User: The target is a winged helix-turn-helix domain-containing protein from Bacteroidales.

Target sequence: MNRNEIGVNAGKVWQLLSNNEKWSYGLLKRKSGLKDKELGAALGWLSRESKIEFDQCDEELYVYLCVNVYIG

Starting nanobody, numbered sequentially: EVQLVESGGGVVQPGRSLRLSCAASGFTIEDYVMHWVRQAPGKGLEWIGYIFLDGNTGYNPSLKSLVTISRDDSTNTLYLQMNSLRAEDTAIYYCARYDFFRPGHEPDYWGKGTLVTVSS

In silico complex, binder last:
Amino acid sequence: MNRNEIGVNAGKVWQLLSNNEKWSYGLLKRKSGLKDKELGAALGWLSRESKIEFDQCDEELYVYLCVNVYIG
Amino acid sequence: EVQLVESGGGVVQPGRSLRLSCAASGFTIEDYVMHWVRQAPGKGLEWIGYIFLDGNTGYNPSLKSLVTISRDDSTNTLYLQMNSLRAEDTAIYYCARYDFFRPGHEPDYWGKGTLVTVSS
Repeated sequence: MNRNEIGVNAGKVWQLLSNNEKWSYGLLKRKSGLKDKELGAALGWLSRESKIEFDQCDEELYVYLCVNVYIG
Repeated sequence: EVQLVESGGGVVQPGRSLRLSCAASGFTIEDYVMHWVRQAPGKGLEWIGYIFLDGNTGYNPSLKSLVTISRDDSTNTLYLQMNSLRAEDTAIYYCARYDFFRPGHEPDYWGKGTLVTVSS
């Protein structure tokens, strides 16, 4: 896994999240088709680039885009 | 110099279709995420959709059946096709550029907008 692959996978994840809903990690993994290492790297990149936020609720991690200025 | 210039707005009757254009200069349109966003009178911004670097599109679910985003890389132009226009589609329509490979979640450049008025 290299930097280019991480960027491509981050793009896939970003596109899934663009419906502006919170996604459980499990659902995001299933819909992206990414393995845990690939998804973790993509989420790490998106988080460090200030594109997503996390919400830990009990046993489930949720992921969503940062404040979406497009929806007002 | 980066510029985005929307065109194709005007007064149209309900039920008609309209295609808006966004001419981009100073950058290659396929290297960025391009968005369409609109603002109705007295309302906040409403996201319409994007076209990603690879050409994939995503849409606001409430508008998905009414709009189509495309681009022509040879003319460096982004398009918004709108069908079955209604009075509630009256708004200023903006295109916006988003650099997926820079930190942040906001577009870095916006067009001036083009006004679409849907009226009998």

Reply: All structures and binding outcomes here are computed predictions, not lab measurements.

User: Is predicted binding lower or higher after His105→Asn in the binder's CDR3?

Reply: Higher. Histidine hydrogen-bonds to the target's Ser50 backbone and rests against Cys66. Asparagine instead bonds to target Trp14 and the Lys51 backbone, and packs against Lys51. Its compact amide probably fits these partners better, although binder His35 loses contact with Trp14. This design becomes the parent sequence.

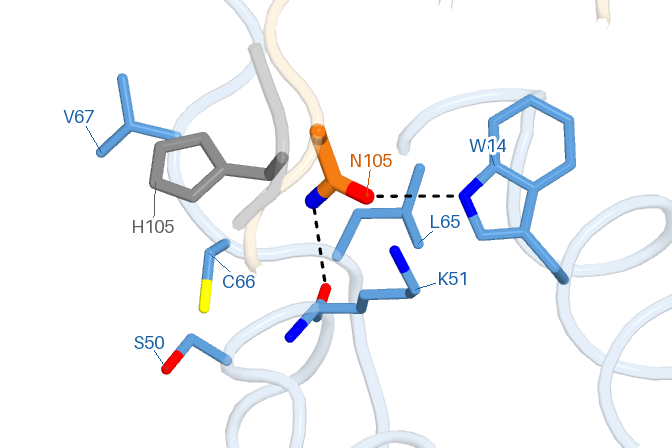
His105→Asn near target Trp14, Ser50, Lys51 and Cys66, with the old side chain gray, the new one orange and target residues blue. The close-ups each come from a single predicted structure, whose polar contacts are dashed; the discussion ignores those that don't recur across predictions.

User: Is Glu106→Ala in CDR3 an upgrade over the parent sequence?

Reply: No, it's a predicted sideways move. Glutamate only grazes target Val69 and alanine makes no lasting contact, so there seems little to lose. Glu106 stays.

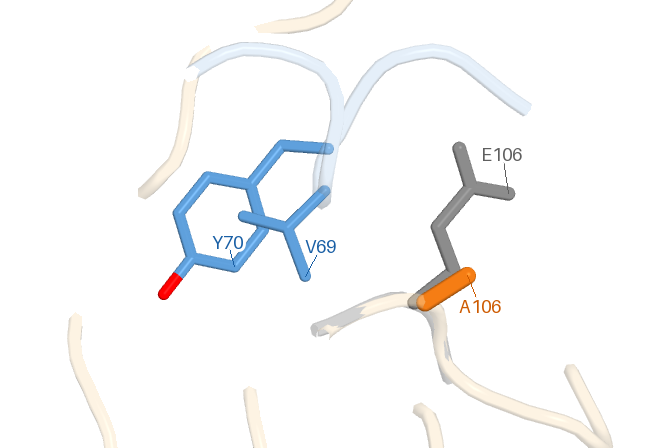
Glu106→Ala near target Val69 and Tyr70.

User: True or false: Phe100→Ile in CDR3 binds less tightly than the parent sequence.

Reply: True, far less tightly in the prediction. Phenylalanine nestles among target Ala10, Gly11, Trp14, Trp45, Leu46 and Lys51, and its backbone bonds to Lys51. The isoleucine design cannot be placed reliably, perhaps because a branched chain cannot fill this largely hydrophobic pocket as the ring does.

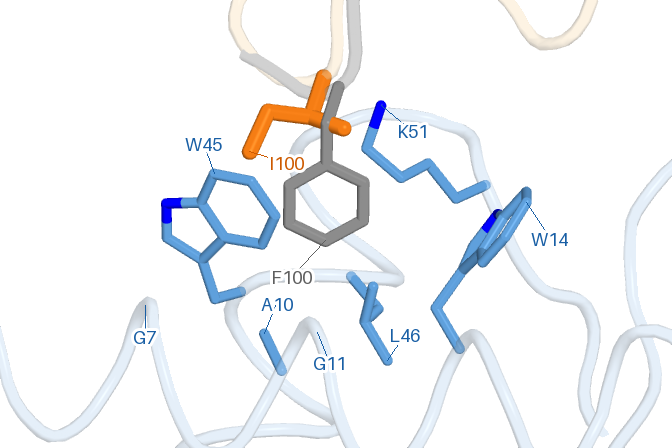
Phe100→Ile laid onto the parent's pose, with target Ala10, Trp14, Trp45 and Leu46.

User: Is the Phe100→Val design a stronger binder?

Reply: No, it's predicted to be much weaker. No dependable binding arrangement emerges. Valine is also hydrophobic, but is probably too small to replace the ring between the target's helices. Phe100 stays.

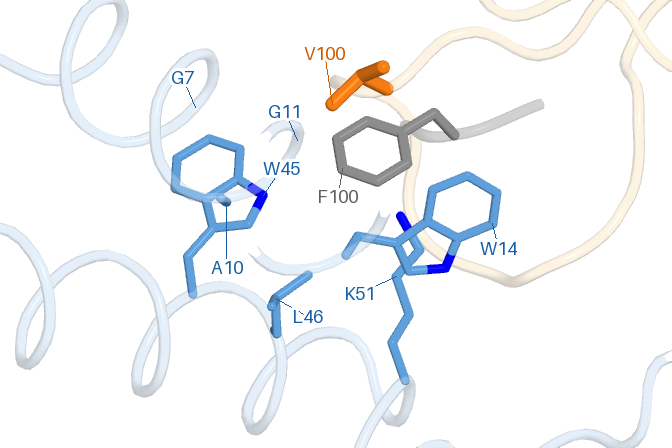
Phe100→Val with target Gly11, Trp14, Trp45 and Lys51.

User: How's binding affected by Pro103→His in CDR3?

Reply: It isn't, really, in the prediction. Proline brushes target Glu49 and Lys51. Histidine lies against Glu49 and Ser50, hydrogen-bonding to Ser50 and the Glu49 backbone. The added contacts bring no clear benefit, so proline stays.

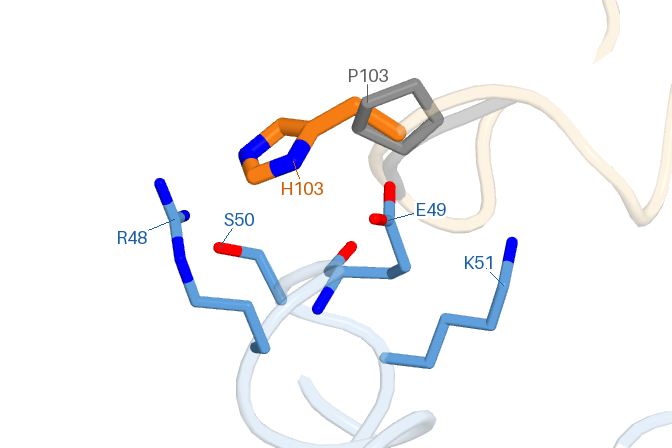
Pro103→His beside target Glu49, Ser50 and Lys51.

User: Is binding lower or higher after Arg102→Gly in CDR3?

Reply: Higher, as modelled. Both residues bond to target Lys51 through their backbone, so the contacts don't explain the gain. Glycine may let the loop turn more easily, or help by removing a positive charge near that lysine. The change joins Asn105 in the parent sequence.

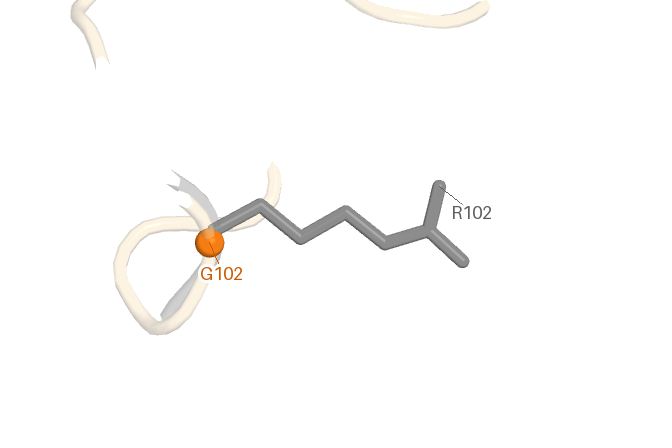
Arg102→Gly, with no target residue near enough to draw.

User: Is Glu30→Ser in CDR1 an upgrade?

Reply: No, predicted binding just moves sideways. Neither residue keeps contact with the target, which probably explains why losing the charge matters little. Glu30 stays.

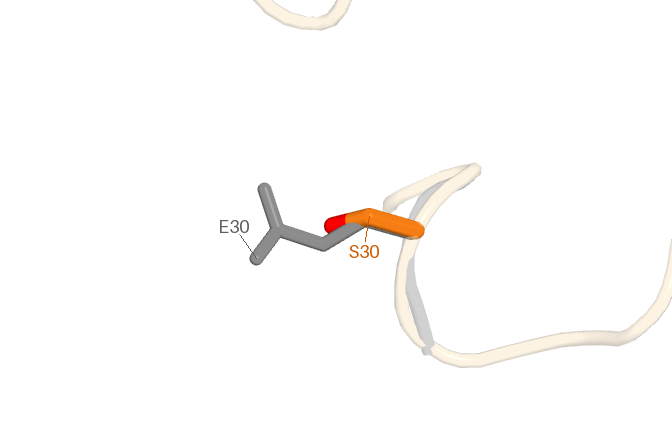
Glu30→Ser, with no target residue within drawing range.

User: True or false: Pro103→Tyr binds less tightly than the parent sequence.

Reply: True, its computed binding is far weaker. Tyrosine replaces proline's light touch with packing against target Glu49 and Ser50 and a hydrogen bond to Ser50, which doesn't account for the loss. Proline's rigidity may matter more beside the flexible Gly102, which the histidine design lacks.

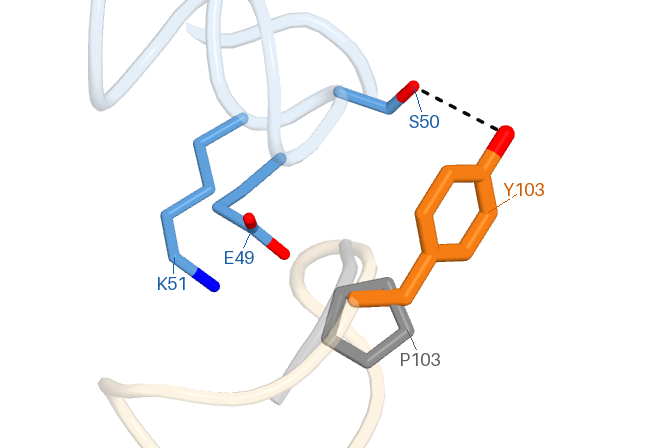
Pro103→Tyr beside target Glu49, Ser50 and Lys51.

User: Does Val33→Ile in CDR1 make a stronger binder?

Reply: No, a much weaker one is predicted. In the parent sequence valine only skims target Trp14, while isoleucine presses against it. The extra carbon may crowd a tryptophan already surrounded by binder side chains. Val33 stays.

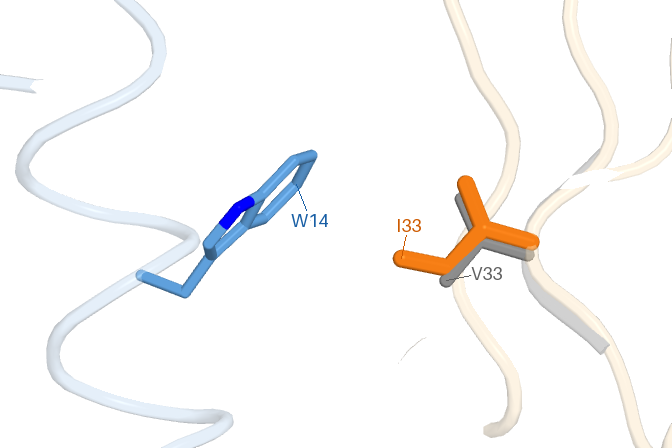
Val33→Ile next to target Trp14.

User: How's binding affected by Tyr50→Val in CDR2?

Reply: Very negatively, by prediction. Tyrosine lies across Trp14, Gln15 and Ser18 on a target helix and hydrogen-bonds to Gln15. The valine design has no trustworthy placement, plausibly because it lacks both the ring's reach and the hydroxyl. Tyr50 stays.

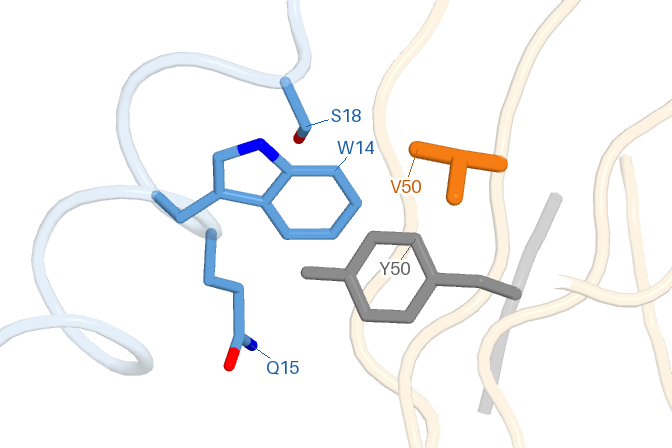
Tyr50→Val with target Trp14, Gln15 and Ser18.

User: Is binding lower or higher after Gly104→Pro in CDR3?

Reply: Far lower, as computed. Glycine's backbone hydrogen-bonds to the target's Glu49 backbone and to Lys51. With proline, the complex is too uncertain to interpret. Proline lacks a backbone NH and restricts bending, and either could disrupt this turn.

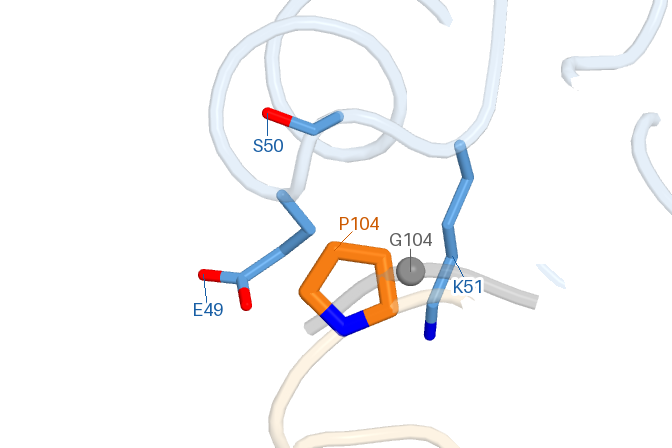
Gly104→Pro beside target Glu49, Ser50 and Lys51.

User: Is Gly58→Asn in CDR2 an upgrade?

Reply: Yes, it's a predicted upgrade. Glycine has no stable contact, whereas asparagine just reaches target Gln15 and Ser18. Binder Tyr50 also gains a hydrogen bond to Ser18, so the benefit may be partly indirect. Asn58 enters the parent sequence.

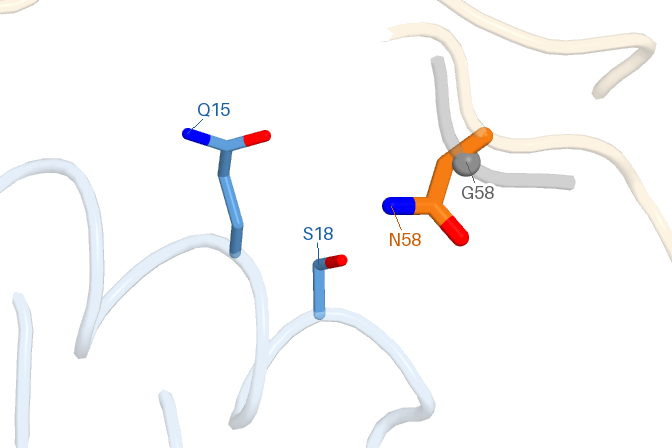
Gly58→Asn near target Gln15 and Ser18.

User: True or false: Pro103→Ile binds less tightly than this parent sequence.

Reply: True, and the predicted drop is large. Like proline, isoleucine only brushes the target around Glu49 and Lys51. Elsewhere, binder Val37 and Tyr50 lose their respective packing against target Tyr70 and Ser18, and binder Tyr98 loses its bond to Lys51. This suggests proline supports the wider fit by shaping the loop.

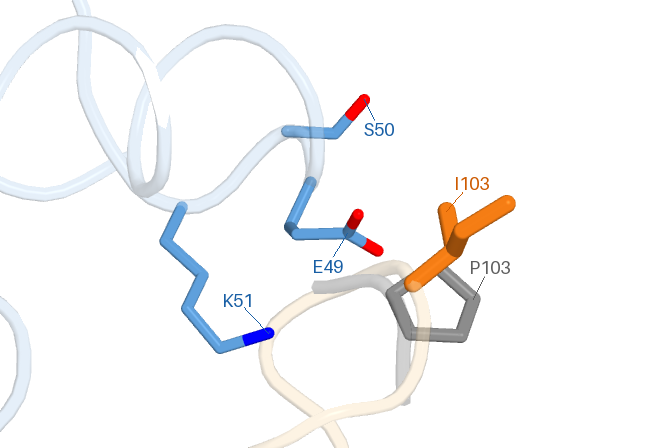
Pro103→Ile beside target Glu49, Ser50 and Lys51.

User: Is the Asn105→Trp design a stronger binder?

Reply: No, it's expected to be far weaker. Tryptophan gives up asparagine's bonds to target Trp14 and Lys51 and leans on Cys66 and Val67. Binder Trp47 picks up target Val69, while binder Val37 loses Tyr70. The new packing seems a poor substitute for those hydrogen bonds.

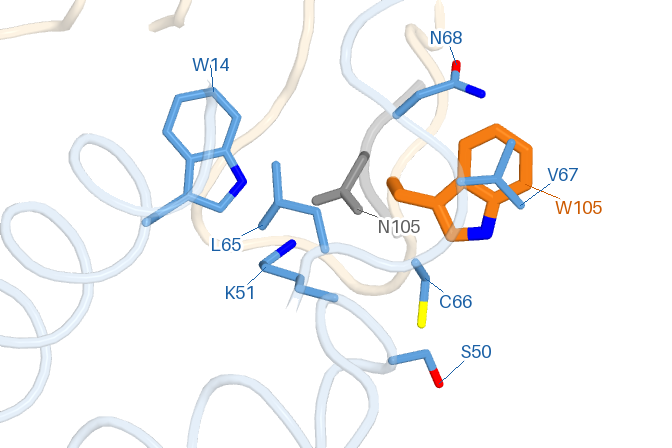
Asn105→Trp among target Trp14, Lys51, Cys66 and Val67.

User: How's binding affected by Gly104→Arg?

Reply: Negatively, by a wide predicted margin. Arginine loses glycine's backbone bonds and merely grazes target Lys51. Binder Asn105 trades its bonds to target Trp14 and Lys51 for one to the Ser50 backbone and contact with Val67. Binder Pro107 gains target Gly72, and binder Val37 loses Tyr70. A side chain here appears to rearrange the loop.

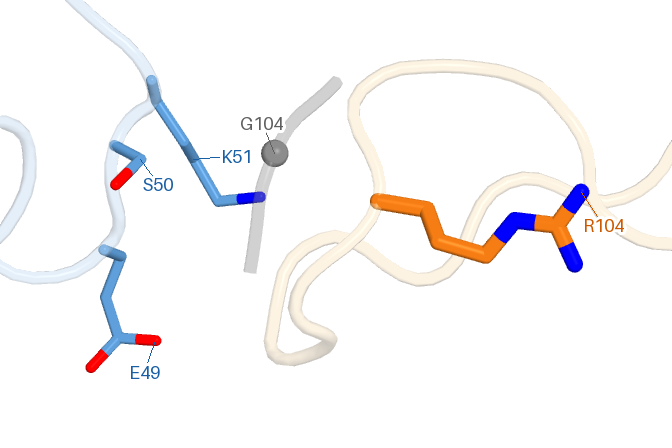
Gly104→Arg beside target Glu49, Ser50 and Lys51.

User: Is binding lower or higher after Asn105→Tyr?

Reply: Much lower, in the prediction. Tyrosine rests on target Cys66 without asparagine's bonds to Trp14 and Lys51, and binder Val37 again parts from target Tyr70. Like histidine and tryptophan, it may be too bulky to sit where asparagine does.

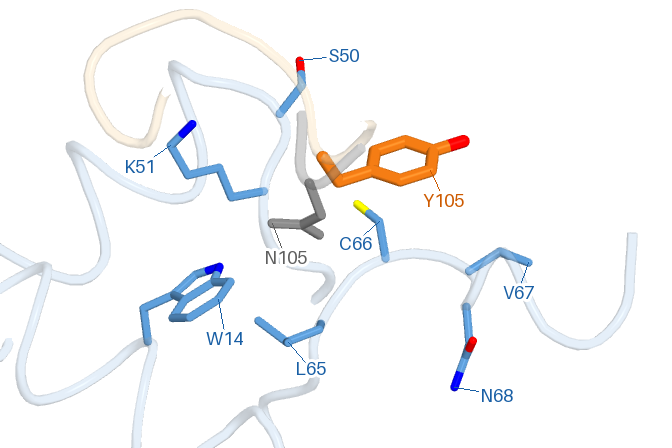
Asn105→Tyr among target Trp14, Lys51 and Cys66.

User: Is Tyr50→Gln an upgrade?

Reply: No, it's a large predicted downgrade. Glutamine keeps the contact with target Trp14 and the bond to Ser18, but no longer packs against Gln15 and Ser18. Binder Val33 settles against Trp14 and binder Asn58 bonds to the Gln15 backbone, while binder Val37 loses target Tyr70. Hydrogen bonding apparently cannot replace the ring's broad surface.

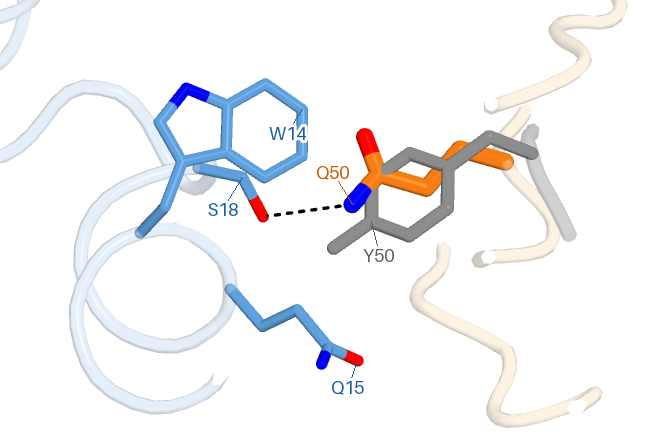
Tyr50→Gln with target Trp14, Gln15 and Ser18.

User: Which design is best overall, and what does this target want from a binder?

Reply: The design combining His105→Asn, Arg102→Gly and Gly58→Asn ranks highest, with a confidently modelled interface and far better predicted binding than the start.

Its sequence: EVQLVESGGGVVQPGRSLRLSCAASGFTIEDYVMHWVRQAPGKGLEWIGYIFLDGNTNYNPSLKSLVTISRDDSTNTLYLQMNSLRAEDTAIYYCARYDFFGPGNEPDYWGKGTLVTVSS

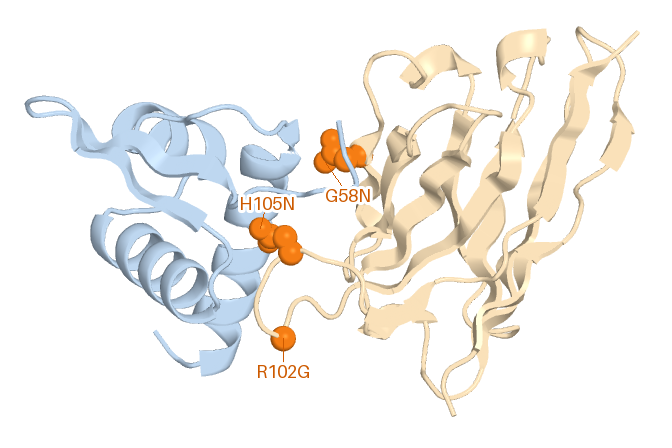
The whole final complex, with the target pale blue, the binder pale orange and the side chains that differ from the start as orange spheres.

The predictions favor aromatic binder residues around target Trp14: Phe100 in the pocket between helices, Tyr50 and Phe52 along the helix face, and Tyr98 alongside. Binder His35, Val37, Trp47, Pro107 and Trp110 form a second patch around target Tyr70, though no design varies them.

They also favor small CDR3 residues that hydrogen-bond around target Lys51: glycine at 102 and 104, and asparagine at 105, which also reaches Trp14. Proline remains the safest choice between the glycines, and asparagine suits the polar edge at binder position 58.

The changes to avoid in the binder are non-aromatic replacements at 50 or 100, large rings at 105, replacing Gly104, tyrosine or isoleucine at 103, and extra bulk at 33. Added contact alone does not reliably improve predicted binding.